Our target is a molybdenum-pterin binding protein from Oleidesulfovibrio, with this sequence: METSARNTFSGTVTAVTSSAVQSEVVITTASGNQIVTTITNNSRDRLGIAVGKKATALVKAPFVMLEKAAEPSPTSARNAFAGTVTGTIADEVVTEVNGTLQDGTPVCAVITTASAKKLGVEKGAKFIFFFKAPSPILVMD

We start from a minibinder of 67 residues: SSLVVAFLSKKNTKPMKDFLKSQGLVEDEKGVFSVSLEDLEKADAAWDKVYAEAKKLGQDDMVLNIN

Predicted starting complex, target first:
């Protein structure tokens, strides 16, 4: 199973919060979903990141995680969205989980097949899809 | 809480596997590495540490999950 960035979140930069070496960037989609990503200050400058700019966050499926819960657990994962599984594709080691977020946005995760079985992943099941702030790759329009 | 790693490609995985073993992850018969951690705070820190090493080594074809 070969993966590429399967998850695309397009919107507008609505916040940039910087420390000495890194910046937290918030992208707000048309539906109001907020994607939080961490980039270096050099990347912020090179990409021209600023409030009001249009941007796309790309998230690779193997960095998207699942939690069986109605609400996200407290973790450092800044990105957590309720969704419903629409289908799976599995081999003996990994399972690709396709889903739809509440706003209709498609989402894809790749987890271990052992985890998929333990969590009860199947079409129609509800999960929190979550990923940590360093994992998105930003692309400017 | 558990940290789980599975490789999606077999190319040049040895440096990353050596790192995972040094961090206490144990490989099972299917090649999946895992370790149990006390709480979510420790799992989050371990995720960050593994992610940083993967980036350093250019190893990004892998599952990296907290369970």

All the structures and outcomes here are computed rather than measured, so real binding may be different.

Let's look at the site. The binder's last strand lies against a largely hydrophobic patch made of target P62, F63, M65, V110 and I111, with binder L64 forming a backbone hydrogen bond to target P62. Nearby, binder L8 reaches from a loop to target P62 and V94. The binder's second helix covers target T75, S76, K132 and P134, offering both aromatic and acidic side chains.

Each trial mutates the best design so far, and every mutation is in the binder.

## Trial 1

We begin with K30→D and M62→L. Binder K30, in a loop, grazes target E92 and V93, while M62, on the last strand, brushes target P62 and F63.

The pair comes out far behind in the prediction. The aspartate grazes only target V93, the leucine sits much as the methionine does, and binder V63 gains contact with target P62. These small shifts don't explain so large a drop.

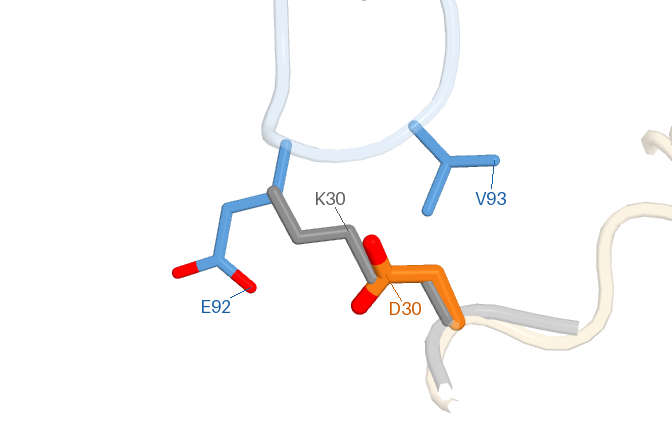
Binder K30→D beside target E92 and V93, with the old side chain in gray, the new one in orange and target residues in blue. Here and below, any dashes link polar atoms that lie close in one sampled model; the description keeps to bonds found in a majority of the models.

## Trial 2

Now take N65→W and N67→K, on the last strand. Binder N65 rests against target M65 and I111, and N67 hydrogen-bonds to target S115.

This design is predicted to bind much worse, and it has no reliable placement on the target. Tryptophan may be too bulky here, though losing the bond to target S115 could also matter.

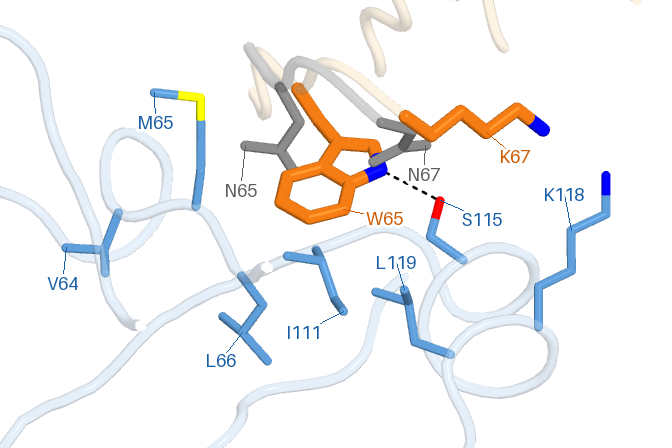
N65→W and N67→K near target M65, I111 and S115.

## Trial 3

Here we have Q59→F and M62→F. Binder Q59 sits in a loop without lasting target contact, and M62 only skims target P62 and F63.

The variant comes out ahead in the prediction, and both mutations carry forward. Binder F62 now packs against target F63, while F59 still has no steady partner. An aromatic ring plausibly covers the target's ring better than methionine or leucine does, but we can't separate the two mutations.

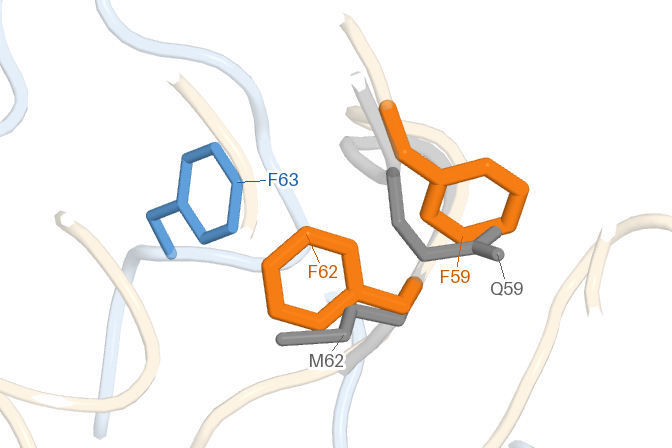
M62→F and Q59→F, shown with target F63.

## Trial 4

L40→V, W47→S and Y51→K change the second helix, and D60→E changes a loop. Binder L40 touches target P74 and T75, and W47 lies on target M65 and K132. Binder Y51 covers target F63, P134 and S135 and hydrogen-bonds to that proline's backbone, while D60 forms a salt bridge with target K60.

Predicted binding is far worse, with no dependable pose. Stripping two large rings from the interface is the likeliest cause, although four mutations share the blame.

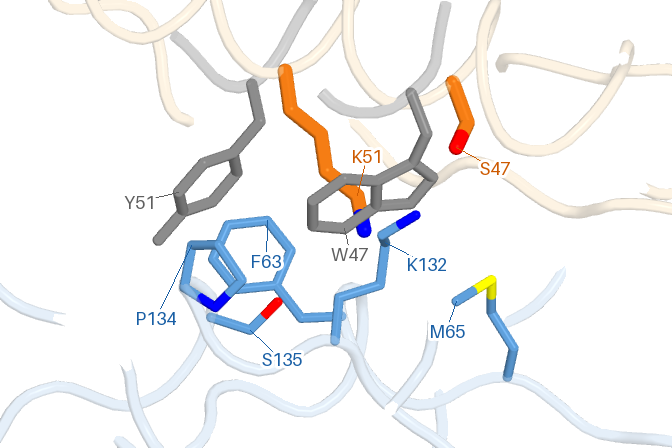
Y51→K and W47→S among target F63, M65, K132, P134 and S135.

## Trial 5

Consider T13→V, V35→I, D44→S and Y51→F. Binder T13, in the first helix, and V35, in the third strand, make no steady target contact. On the second helix, D44 hydrogen-bonds to target S76 and forms a salt bridge with target K132, and Y51 bonds to the backbone of target P134.

The combination is predicted to bind better and becomes the best design so far. Binder S44 hydrogen-bonds to target S76 and K132 without the salt bridge. F51 gives up its hydrogen bond but keeps the packing on target F63, P134 and S135. Burying polar groups costs them their contact with water, so shedding a charge and a hydroxyl may pay. Binder V13 and I35 stay off the interface, but could contribute through the fold.

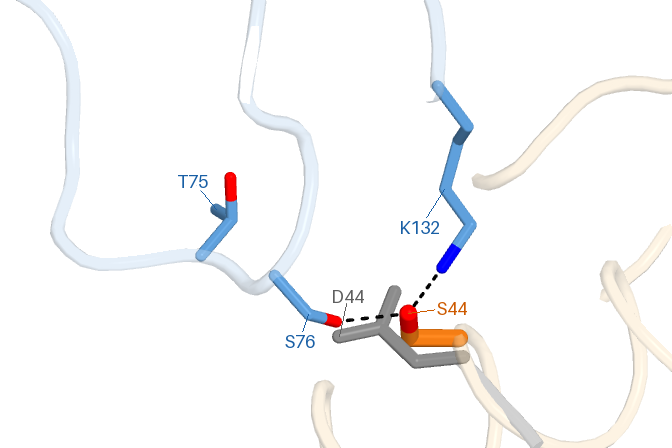
D44→S next to target T75, S76 and K132.

## Trial 6

Next come L8→M and D48→S. Binder L8 nestles against target P62 and V94, and D48, on the second helix, pairs its charge with target K132.

The prediction puts this well behind. The methionine trades target V94 for V110, the serine hardly reaches target K132, and binder W47 loses its contact with target M65. Either the missing salt bridge or the shifted packing could be responsible.

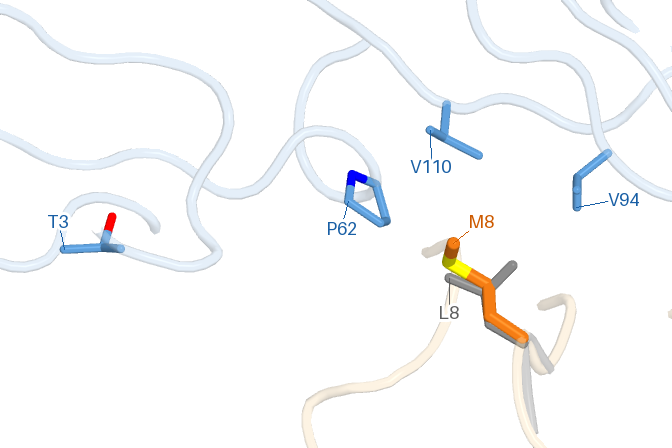
L8→M with target P62, V94 and V110.

## Trial 7

This trial combines L8→I, V32→I, F51→A and L64→Q. Binder L8 meets target P62 and V94, and V32, on the third strand, grazes target V93 and T112. F51 covers target F63, P134 and S135, and L64 makes the backbone bond to target P62.

It falls far behind in the prediction, with no trustworthy pose. Alanine cannot fill the space of a phenyl ring, which is one plausible cause among several.

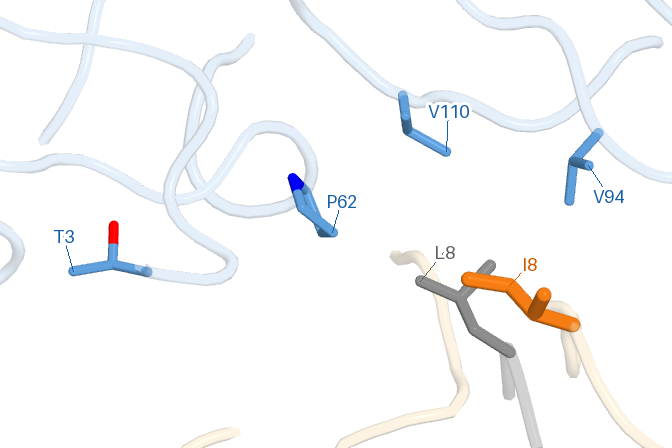
L8→I near target P62, V94 and V110.

## Trial 8

Back on the last strand, we try L64→M and N67→H. Binder L64 bonds backbone to backbone with target P62, and N67 bonds to target S115.

The result is predicted to bind much worse. The histidine keeps its hydrogen bond and adds packing on target S115, but binder M64 loses the backbone bond and only brushes target P62 and M65. This suggests that a side chain can matter by holding its backbone in position.

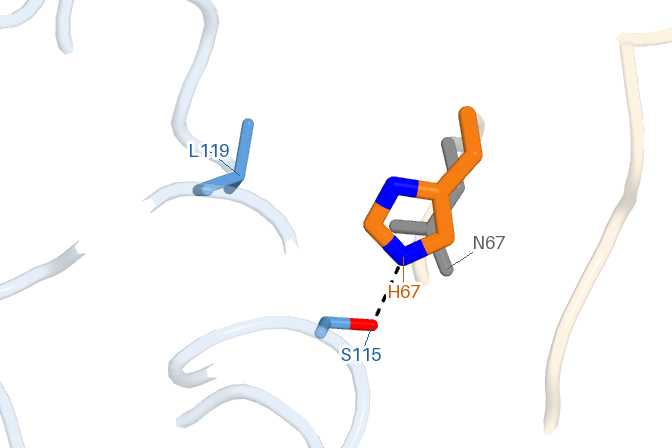
N67→H beside target S115 and L119.

## Trial 9

What about D61→I with N65→Q? Binder D61, in a loop, hydrogen-bonds to target T3, and N65 lies against target M65 and I111.

This pair lands far behind in the prediction. The glutamine keeps the packing and even adds hydrogen bonds to the backbone of target P62, V64 and V110. But the bond to target T3 disappears, and binder D60 stops packing against target K60. Disturbing the loop may cost more than the new bonds return.

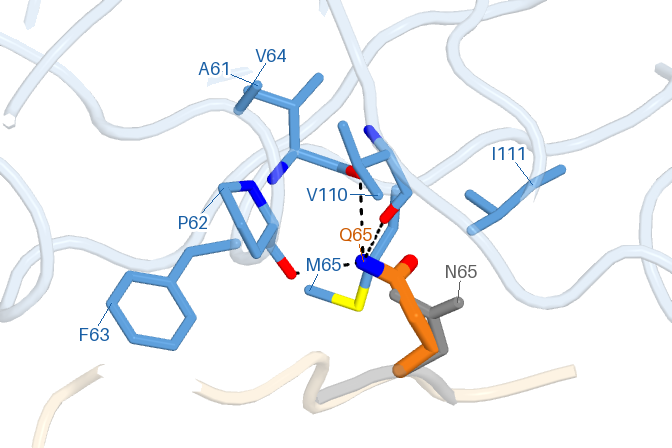
N65→Q among target P62, V64, M65, V110 and I111.

## Trial 10

Now we have L40→H and F62→R. Binder L40 leans on target T75, and F62 on target F63.

Binding is predicted to be far worse, and the binder's placement is uncertain. Replacing a ring with a charged side chain at the hydrophobic patch seems the likelier problem, though the histidine isn't tested alone.

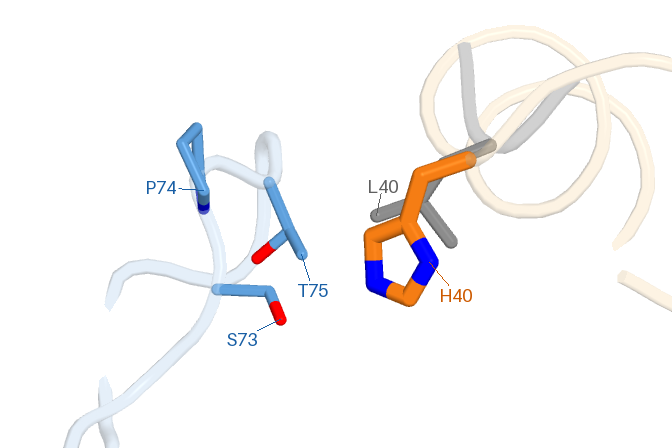
L40→H by target S73, P74 and T75.

## Trial 11

L8→H, W47→F, D60→I and L64→G arrive together. Binder L8 contacts target P62 and V94, and W47 contacts target M65 and K132. D60 supplies the salt bridge to target K60, and L64 the backbone bond to target P62.

They come out far behind in the prediction, with no clear pose to inspect. Isoleucine cannot form a salt bridge and glycine tends to loosen a strand, so several losses may add up.

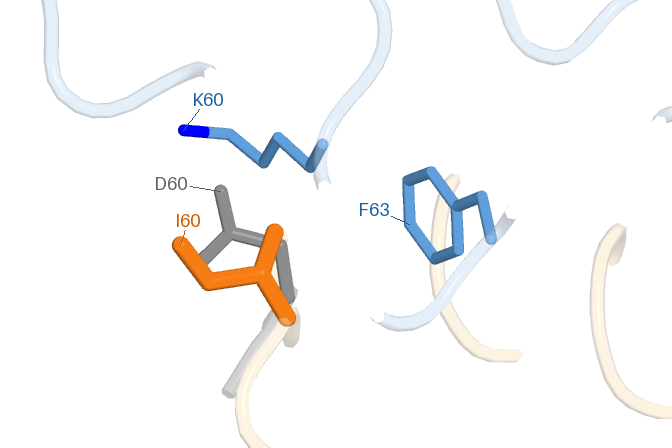
D60→I with target K60 and F63.

## Trial 12

Take L40→Y and N65→M. Binder L40 touches target T75, and N65 touches target M65 and I111.

The prediction is about level, so the best design so far stays. The tyrosine extends to target S76, and the new methionine to target T112 and S115, while binder D60 loses its packing on target K60. Both replacements appear to fit, with no net gain from the broader contact.

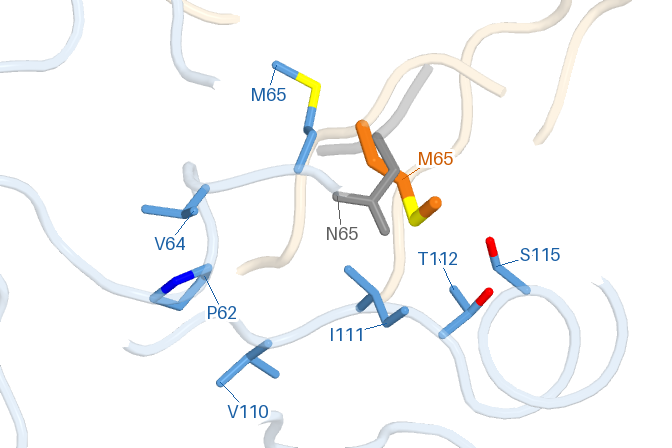
Binder N65→M amid target M65, I111, T112 and S115.

## Trial 13

L64→F and N65→S change neighbors on the last strand. Binder L64 holds the backbone bond to target P62, and N65 sits on target M65 and I111.

This variant is predicted to bind far worse and finds no convincing pose. The ring may displace the strand, or serine may be too short to maintain the packing.

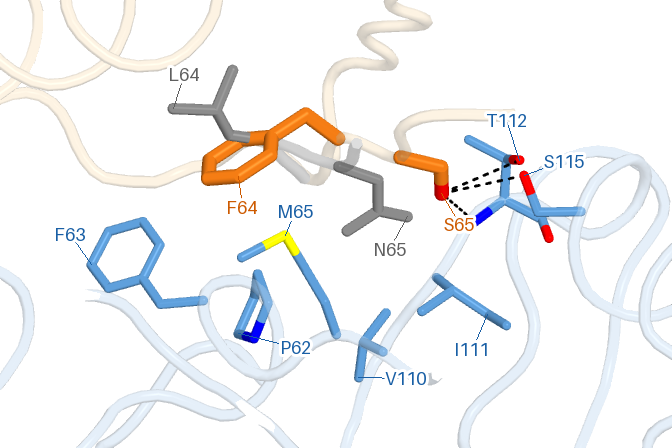
N65→S and L64→F near target P62, F63, M65 and I111.

## Trial 14

Here the mutations are L8→V and S44→E. Binder L8 fits against target P62 and V94, and S44 hydrogen-bonds to target S76 and K132.

In the prediction, the pair is behind by a wide margin. The shorter valine loses target V94 and scarcely reaches P62. The glutamate engages target T75 and S76 but, despite its charge, makes no bond to target K132. Lost packing at binder position 8 is a reasonable suspect, and the glutamate may contribute.

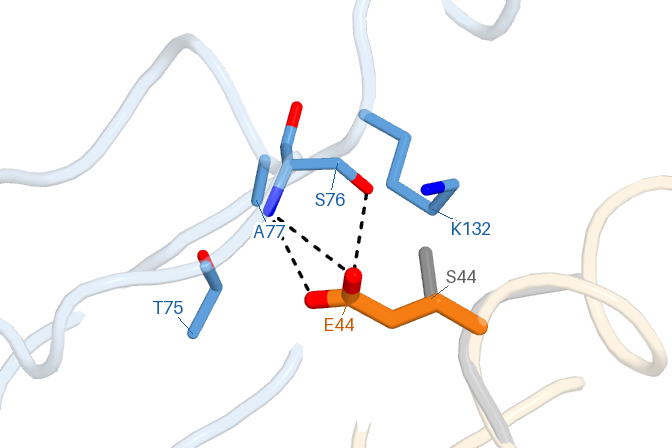
S44→E alongside target T75, S76 and K132.

## Trial 15

Now look at D39→S and L40→G. Binder D39 is a loop residue with no lasting target contact, and L40 rests on target T75.

Predicted binding is essentially unchanged, and neither mutation is kept. The glycine only skims target P74 and T75. With designs carrying either glycine or tyrosine coming out level, binder position 40 probably contributes little.

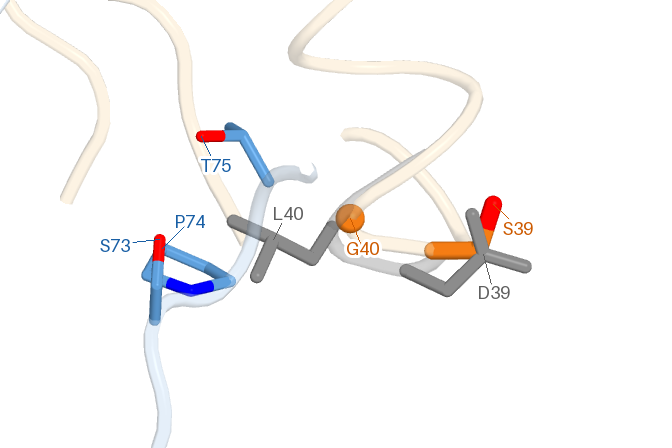
L40→G and D39→S near target S73, P74 and T75.

## Trial 16

This trial pairs N65→M with I66→L. Binder N65 contacts target M65 and I111, and its strand neighbor I66 also meets target M65.

The variant comes out roughly even in the prediction and isn't carried forward. The leucine preserves its contact, and the new methionine again adds target T112 and S115. A flexible, uncharged chain seems acceptable at binder position 65, without evident advantage.

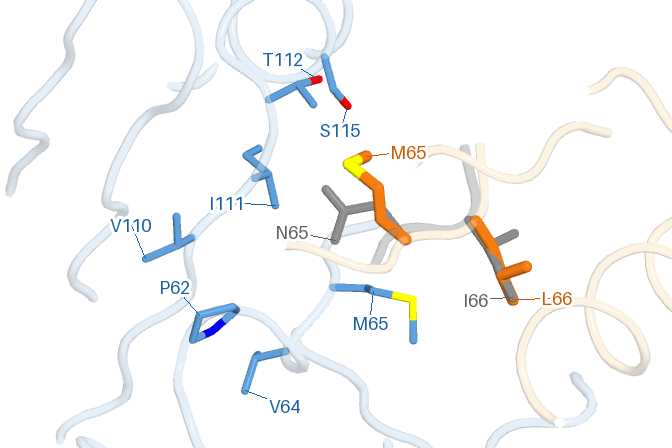
Binder N65→M and I66→L with target M65, I111, T112 and S115.

## Trial 17

We turn to V32→I, S44→K, D60→G and N65→K. Binder V32 lightly touches target V93 and T112, and S44 bonds to target S76 and K132. D60 pairs with target K60, and N65 lies on target M65 and I111.

The design is predicted to bind much worse, and its pose is unreliable. Charge offers a possible explanation: one lysine arrives near target K132, another faces hydrophobic residues, and target K60 loses its acidic partner.

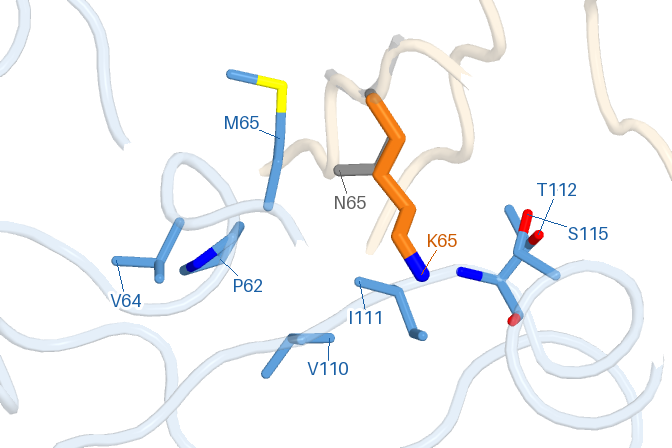
N65→K near target M65, V110 and I111, with the variant laid onto the earlier design's pose.

## Trial 18

Consider A6→S with N65→W. Binder A6, on the first strand, grazes target V93, V94 and T112, while N65 presses on target M65 and I111.

The prediction leaves this far behind, without a settled pose. Tryptophan at binder position 65 gives the same result with different partner mutations, which strengthens the case for crowding without clearing the serine.

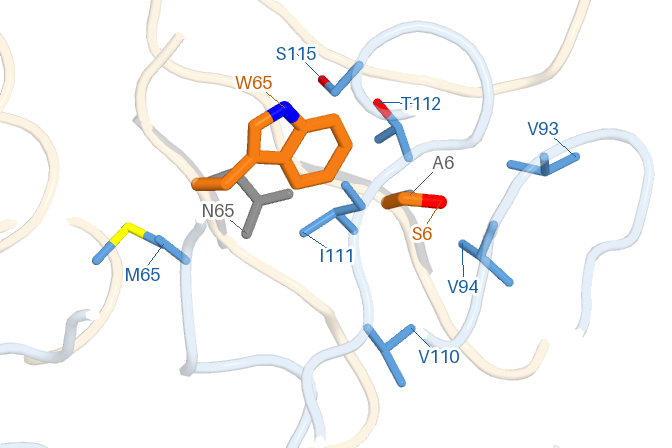
N65→W and A6→S near target M65, V93, V94 and I111, with the variant overlaid on the earlier design's pose.

## Trial 19

Here we try F51→L and N65→D. Binder F51 spans target F63, P134 and S135, and N65 meets target M65 and I111.

Predicted binding is much worse, and no pose is well supported. Aspartate is nearly the shape of asparagine, so any harm from it probably comes from burying a charge. Leucine may also cover less of the target than the ring does.

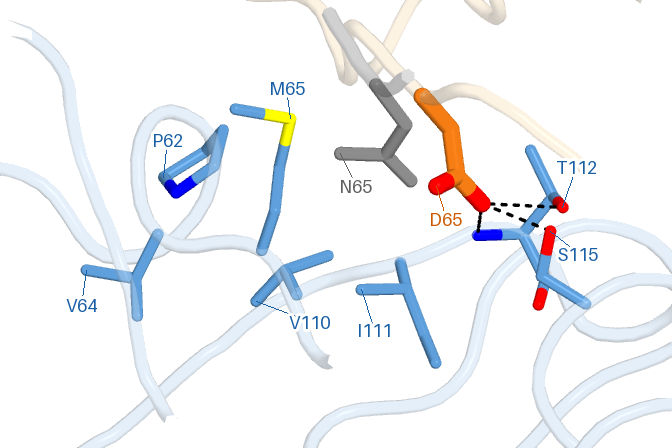
N65→D among target P62, M65, V110 and I111.

## What the target wants

The best design overall is the one from trial 5: SSLVVAFLSKKNVKPMKDFLKSQGLVEDEKGVFSISLEDLEKASAAWDKVFAEAKKLGFDDFVLNIN

It carries T13→V, V35→I, D44→S, Y51→F, Q59→F and M62→F. It is predicted to bind far better than the starting design, and its interface is modelled with confidence.

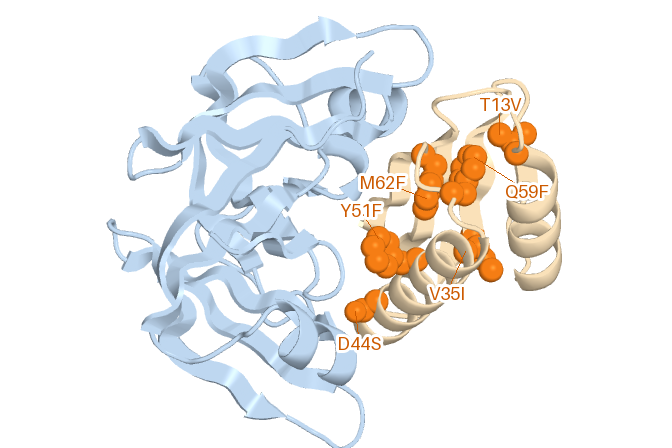
The whole final complex, with the target in pale blue, the binder in pale orange and the side chains that differ from the start as orange spheres.

So what should we take away? Every trial changes several residues, so lessons about single positions are inferences.

First, the predictions favor a strand held closely against the hydrophobic patch. Keep leucine at binder position 64, with its backbone bond to target P62. Around it, binder F62 supplies a ring for target F63, V63 covers target V110 and I111, and isoleucine or leucine at 66 meets target M65. Binder position 65 accepts asparagine or methionine, whereas designs with tryptophan, serine, glutamine or a charge there all fall behind. So does every design that replaces binder L8, whose shape seems to suit target P62 and V94.

Second, they favor aromatic side chains on the second helix, with binder W47 against target M65 and K132, and F51 against target F63, P134 and S135. A hydroxyl on that second ring appears dispensable. A small, neutral serine at binder position 44 suits target S76 and K132, while position 40 tolerates very different sizes.

Third, they favor keeping the polar partners: binder D48 for target K132, D60 for target K60, D61 for target T3 and N67 for target S115. Avoid adding charge to the hydrophobic patch, and avoid trading these established contacts for new ones, since extra contacts alone are no guarantee of better predicted binding.